Biochemist: The target is the cytochrome cbb3 oxidase maturation protein CcoH from Flavobacteriaceae: MVMVVTMLADKGFDHDMVTTEYYKKELLFQQEIDAEQNAKNLGEIKGMKTTTGWAIEFPESIKETEFKGTVSLYRPSDKQLDFDLPIVLSGKYLLIPDNRLTDGRWDILITGTVDGQPFKYKESIIY

The starting antibody Fv, numbered sequentially along each chain, is: VH: EVQLQQSGPELVKPGASVKVSCKASGYTLNLKESYWVKQNHGESLEWIAYILIEEGISFYNQKFQGKATVTLDKSSSTAFMHLNSLTSEDSAVYYCARGNNDFAFWGQGTLVTVSA VL: QAVVTQESALTTSPGETVTLTCRSSTGAVKDDLYANWVQEKPDHLFSGLIGVNNKRLPGVPARFSGSLTGDKAVLTITGAQTEDEAIYFCALPYFSPWVFGGGTKLTVL

Structural biologist: All the structures and binding effects we discuss are computed predictions rather than measurements.

Biochemist: How does VL D31->G + F95->I affect binding?

Structural biologist: VL D31 in CDR-L1 grazes target N99, and VL F95 in CDR-L3 rests against target L85 and P97. The effect is unfavourable: predicted binding suffers, so we keep the starting design. No reliable pose emerges. Isoleucine may cover that nonpolar surface less well, or glycine may loosen its loop.

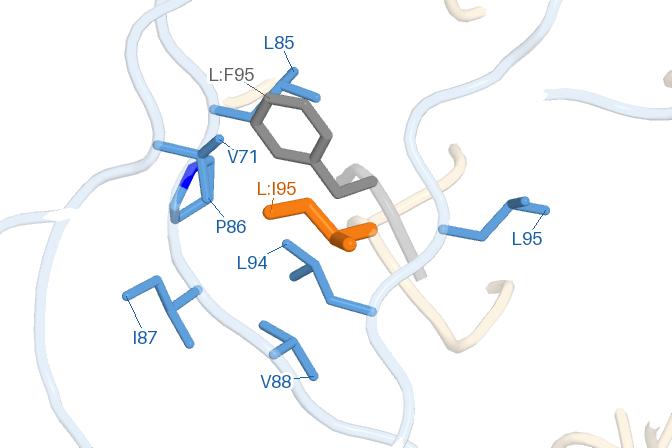
VL F95->I, old side chain gray and new orange, with target V71, L85, P86, I87, V88, L94 and L95 in blue. Only one of the repeated predictions is pictured each time, with dashes for its possible hydrogen bonds; only those that persist from model to model count as bonds in the text.

Biochemist: Is binding gained or reduced with VH E55->D + N101->H?

Structural biologist: VH E55 in CDR-H2 touches target T50 and hydrogen-bonds to T51, while VH N101 in CDR-H3 brushes target T52. Predicted binding is gained, making this the running best. The shorter aspartate keeps glutamate's contacts. Histidine lies against target T52 and P97 and hydrogen-bonds to D98. Its polar ring plausibly suits that mixed surface, though either swap could contribute.

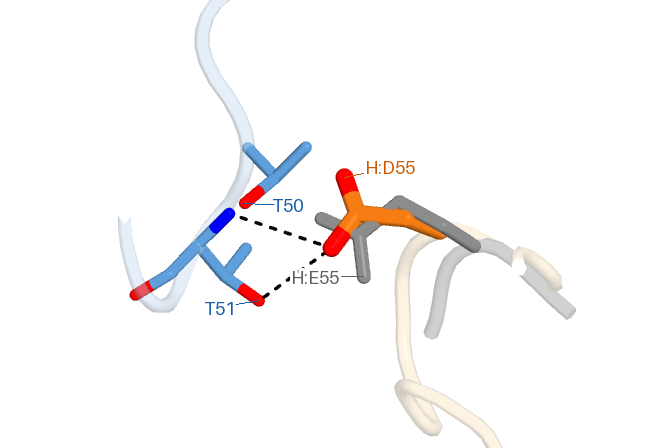
VH E55->D beside target T50 and T51.

Biochemist: Any binding benefit from VH Y50->F + VL D32->N?

Structural biologist: VH Y50 in CDR-H2 scarcely reaches target L95, and VL D32 in CDR-L1 has no steady partner. There is a predicted benefit, so both swaps carry forward. Phenylalanine settles against target L95. Asparagine meets target F83 and R100, hydrogen-bonding to the latter, although VH Q65 stops packing against target E64. Shedding a hydroxyl and a charge may ease packing beside nonpolar side chains.

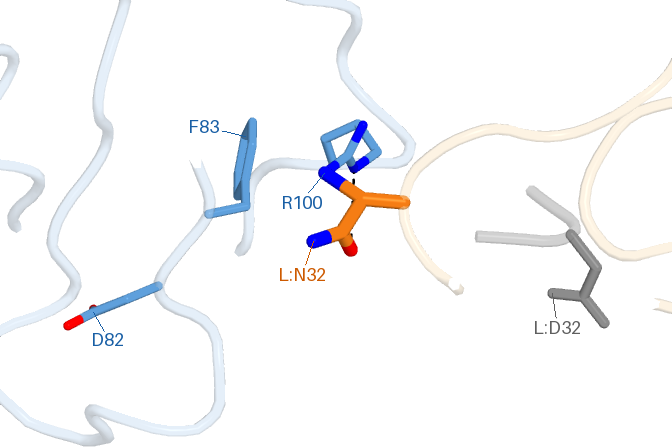
An overlay of VL D32->N with target D82, F83 and R100.

Biochemist: Is binding diminished in the VH D55->Q + VL P97->R variant, or enhanced?

Structural biologist: VH D55 sits against target T50 and hydrogen-bonds to T51, and VL P97 in CDR-L3 contacts target V88. Predicted binding is greatly diminished, and the running best stands. There is no dependable pose, but glutamine may disturb those hydrogen bonds, or arginine may be too large and charged beside valine.

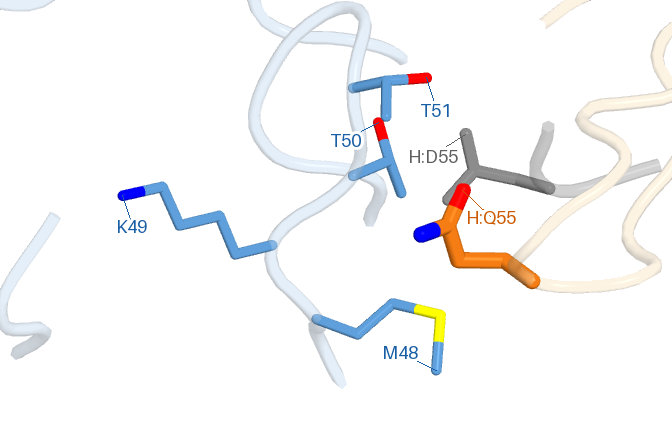
VH D55->Q near target M48, K49, T50 and T51.

Biochemist: Characterise the effect of VL L33->I + F95->V.

Structural biologist: VL L33 in CDR-L1 touches target L85, and VL F95 now nestles among target V71, F83, L85 and L94. Very unfavourable: modelled binding suffers badly, and both swaps are dropped. The complex is too uncertain to read, but valine probably cannot fill the ring's space.

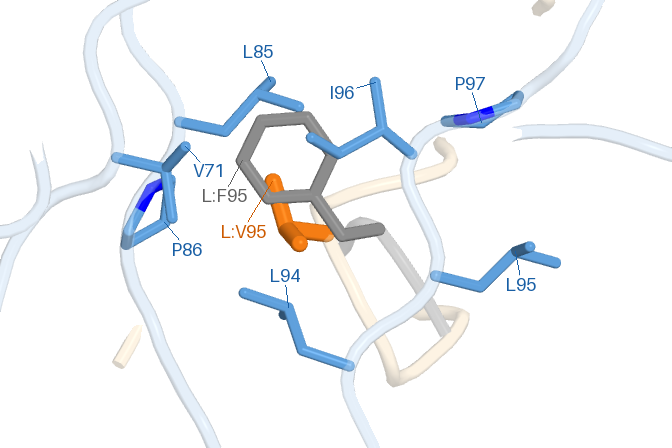
VL F95->V with target V71, L85, P86 and L94 through P97.

Biochemist: Does VH F59->Y + VL S96->G raise or reduce binding?

Structural biologist: VH F59 in CDR-H2 leans on target Y93 and L95. VL S96 in CDR-L3 touches target L95 and hydrogen-bonds to S90. Predicted binding is sharply reduced, with no trustworthy pose, so neither stays. Tyrosine might bury an unpartnered hydroxyl, while glycine gives up serine's and could make the loop floppier.

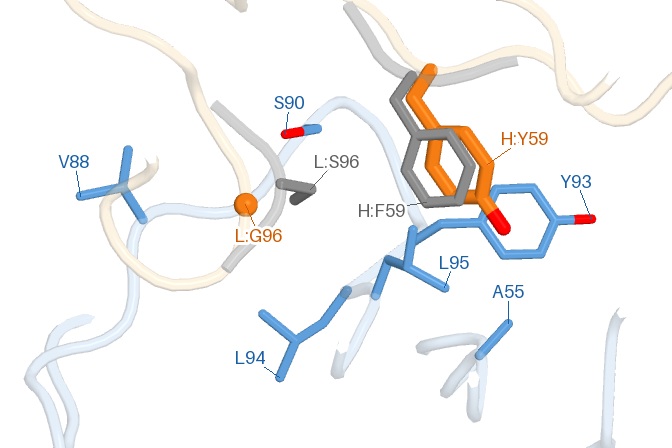
An overlay of VH F59->Y + VL S96->G with target A55, V88, S90, Y93, L94 and L95.

Biochemist: Is there any benefit from VH I57->V + F59->L?

Structural biologist: Both CDR-H2 residues contact target Y93, and the phenylalanine also reaches target L95. The pair is a large predicted liability, leaving the running best unchanged. New contacts cannot be placed, but two smaller side chains may leave this patch poorly covered despite being hydrophobic.

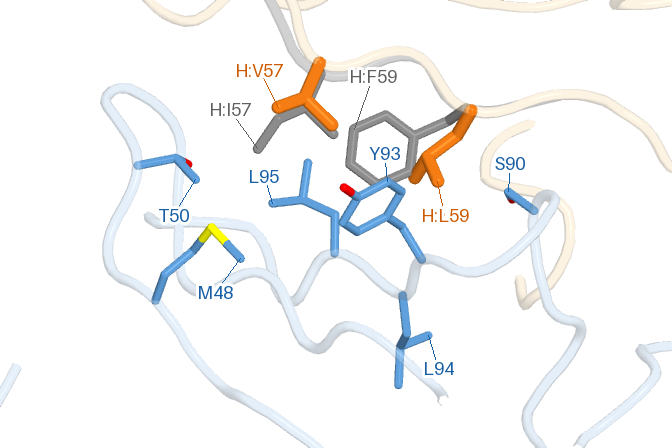
An overlay of VH I57->V + F59->L with target M48, T50, S90, Y93, L94 and L95.

Biochemist: Does VH K32->N + F50->V diminish or enhance binding?

Structural biologist: VH K32 in CDR-H1 lies against target T52, and VH F50 against target L95. Computed binding is severely diminished, so we keep neither. Both replacements are shorter and may fall short of their partners, though no clear pose confirms that.

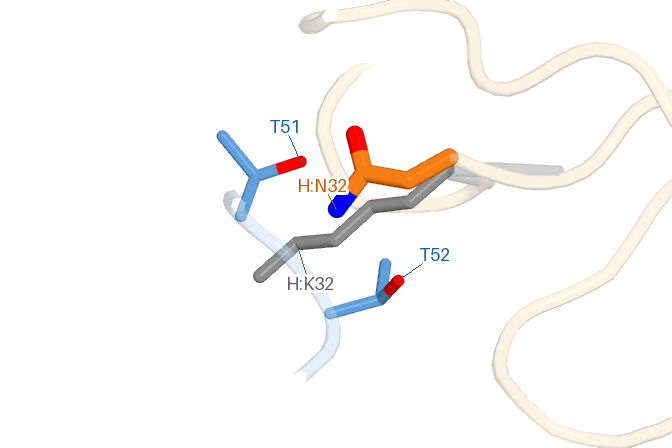
An overlay of VH K32->N with target T51 and T52.

Biochemist: What is the effect of VH H101->Y + VL Y94->F?

Structural biologist: VH H101 touches target T52 and P97 and hydrogen-bonds to D98, while VL Y94 in CDR-L3 skims target V88. Strongly unfavourable: predicted binding suffers, and the variant is set aside. Its placement is uncertain, but the bulkier tyrosine may be unable to reproduce histidine's hydrogen bond.

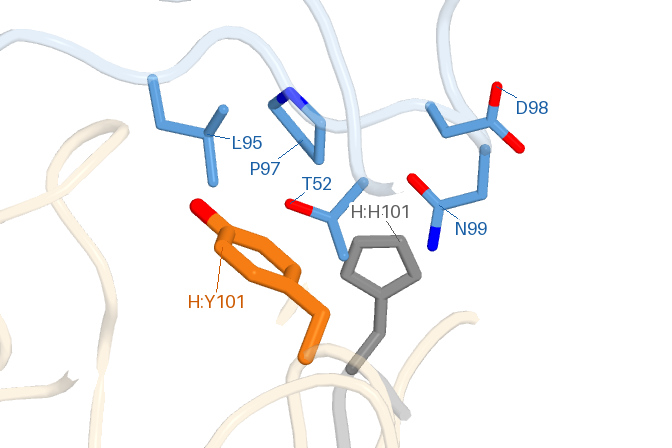
VH H101->Y beside target T52, L95, P97, D98 and N99.

Biochemist: Is binding gained or reduced with VL N32->T + F95->V?

Structural biologist: VL N32 contacts target F83 and hydrogen-bonds to R100, and VL F95 occupies the hydrophobic patch around target V71 and L85. Expected binding is much reduced, so the running best holds. No convincing pose appears. A second large loss involving this valine points toward the missing ring, although neither variant isolates it.

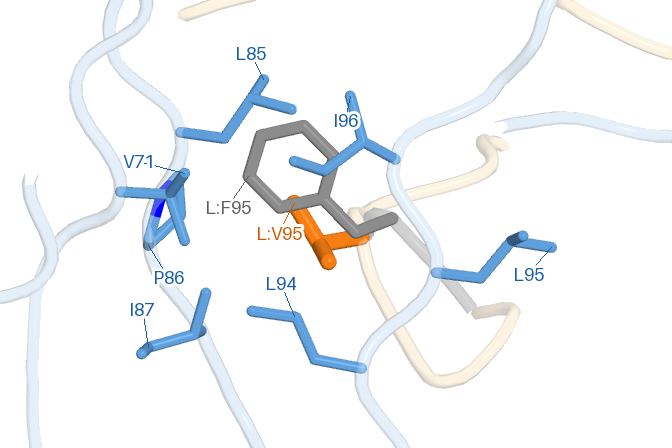
VL F95->V with target V71, L85, P86, I87, L94, L95 and I96.

Biochemist: Any benefit from VH I57->F + VL V52->I?

Structural biologist: VH I57 meets target Y93, and VL V52 in CDR-L2 meets target N99. No benefit is predicted; the pair is a serious liability and is discarded. Both side chains grow, so crowding is possible, but there are no reliable contacts to explain the loss.

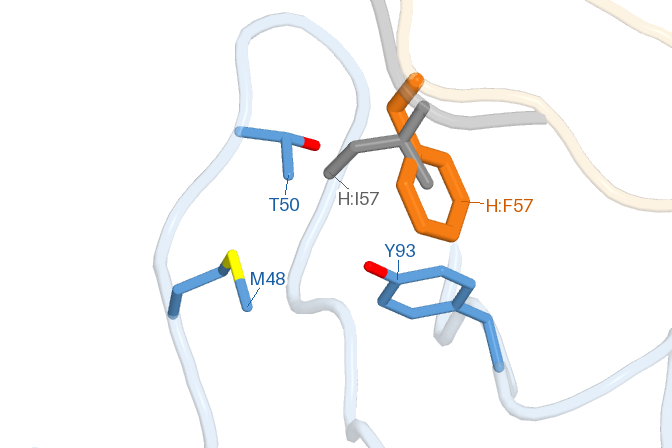
An overlay of VH I57->F with target M48, T50 and Y93.

Biochemist: Is binding diminished or enhanced in the VL N32->A + P97->N variant?

Structural biologist: VL N32 rests on target F83 and hydrogen-bonds to R100, and VL P97 sits against target V88. Predicted binding is enhanced, and this becomes the running best. Alanine gives up those bonds and tucks against target F83 and L85, while the new asparagine only grazes target V88.

Target S90 loses its bond to VL S96 but gains hydrogen bonds with the backbone of VH framework residues Y60, N61 and Q62. The interface seems to resettle, and the bonds to target R100 appear dispensable, but neither swap can take sole credit.

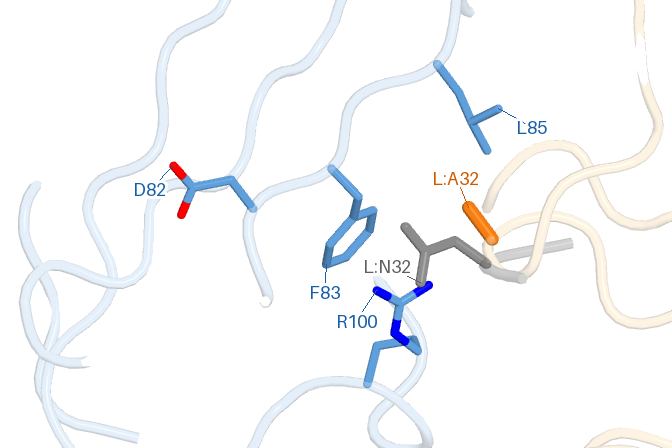
VL N32->A near target D82, F83, L85 and R100.

Biochemist: How would you characterise VL Y34->R + N97->L?

Structural biologist: VL Y34 in CDR-L1 lies on target N99, and VL N97 lightly touches target V88. Very unfavourable: predicted binding suffers heavily, so neither is retained. Arginine hydrogen-bonds to target N99 but presses against target R100, and repulsion between the positive charges may outweigh that gain. Leucine merely brushes target V88 and S90, while VH N61 and Q62 lose their bonds to target S90.

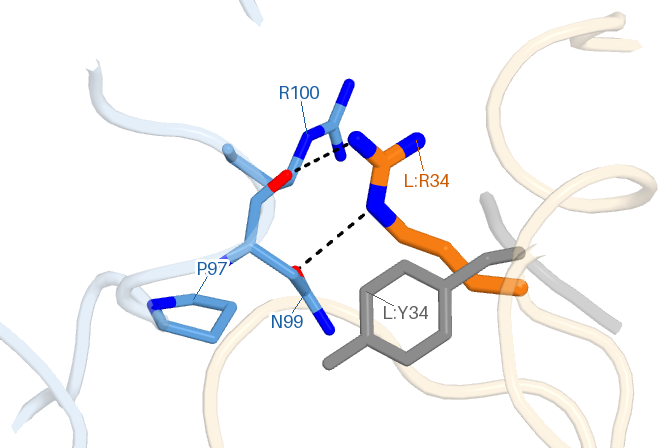
VL Y34->R beside target P97, N99 and R100.

Biochemist: Does binding rise or fall with VL D31->L + F95->S?

Structural biologist: VL D31 just reaches target R100, while VL F95 is surrounded by target V71, L73, F83, L85, I87, L94 and I96. Predicted binding falls steeply, with no credible pose, and the running best stays. A small polar serine probably leaves that hydrophobic pocket unfilled.

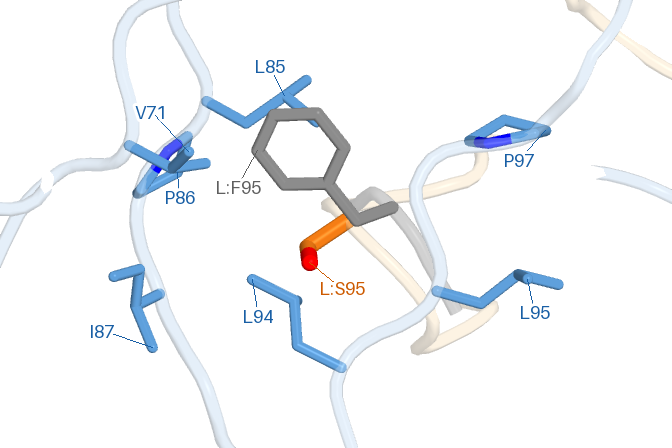
VL F95->S with target V71, L85, P86, I87, L94, L95 and P97.

Biochemist: Which design is best overall?

Structural biologist: The one carrying VH Y50->F + E55->D + N101->H and VL D32->A + P97->N. Its predicted binding is far better than the starting design's, with moderate confidence in the interface. Its sequence is: VH: EVQLQQSGPELVKPGASVKVSCKASGYTLNLKESYWVKQNHGESLEWIAFILIEDGISFYNQKFQGKATVTLDKSSSTAFMHLNSLTSEDSAVYYCARGNHDFAFWGQGTLVTVSA VL: QAVVTQESALTTSPGETVTLTCRSSTGAVKDALYANWVQEKPDHLFSGLIGVNNKRLPGVPARFSGSLTGDKAVLTITGAQTEDEAIYFCALPYFSNWVFGGGTKLTVL

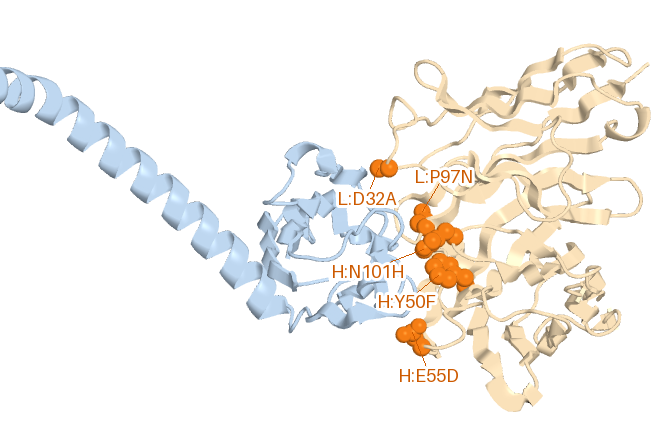
The whole final complex, target pale blue and binder pale orange, with side chains that differ from the start as orange spheres.

Biochemist: What does this target want from a binder?

Structural biologist: The predictions favour a hydrophobic centre: phenylalanine at VL 95 in the pocket around target V71 and L85, phenylalanines at VH 50 and 59 on target L95, and VH I57 on target Y93. Around it they favour well-placed hydrogen bonds, from VH D55 to target T51, VH H101 to target D98, and the VH framework backbone to target S90. Small, uncharged VL A32 fares well together with polar VL N97.

Because the swaps come in pairs, each position's role remains an inference. Still, the predictions argue against shrinking the central aromatic side chains, adding bulk at VH 57 or beyond histidine at VH 101, and placing positive charge beside target R100.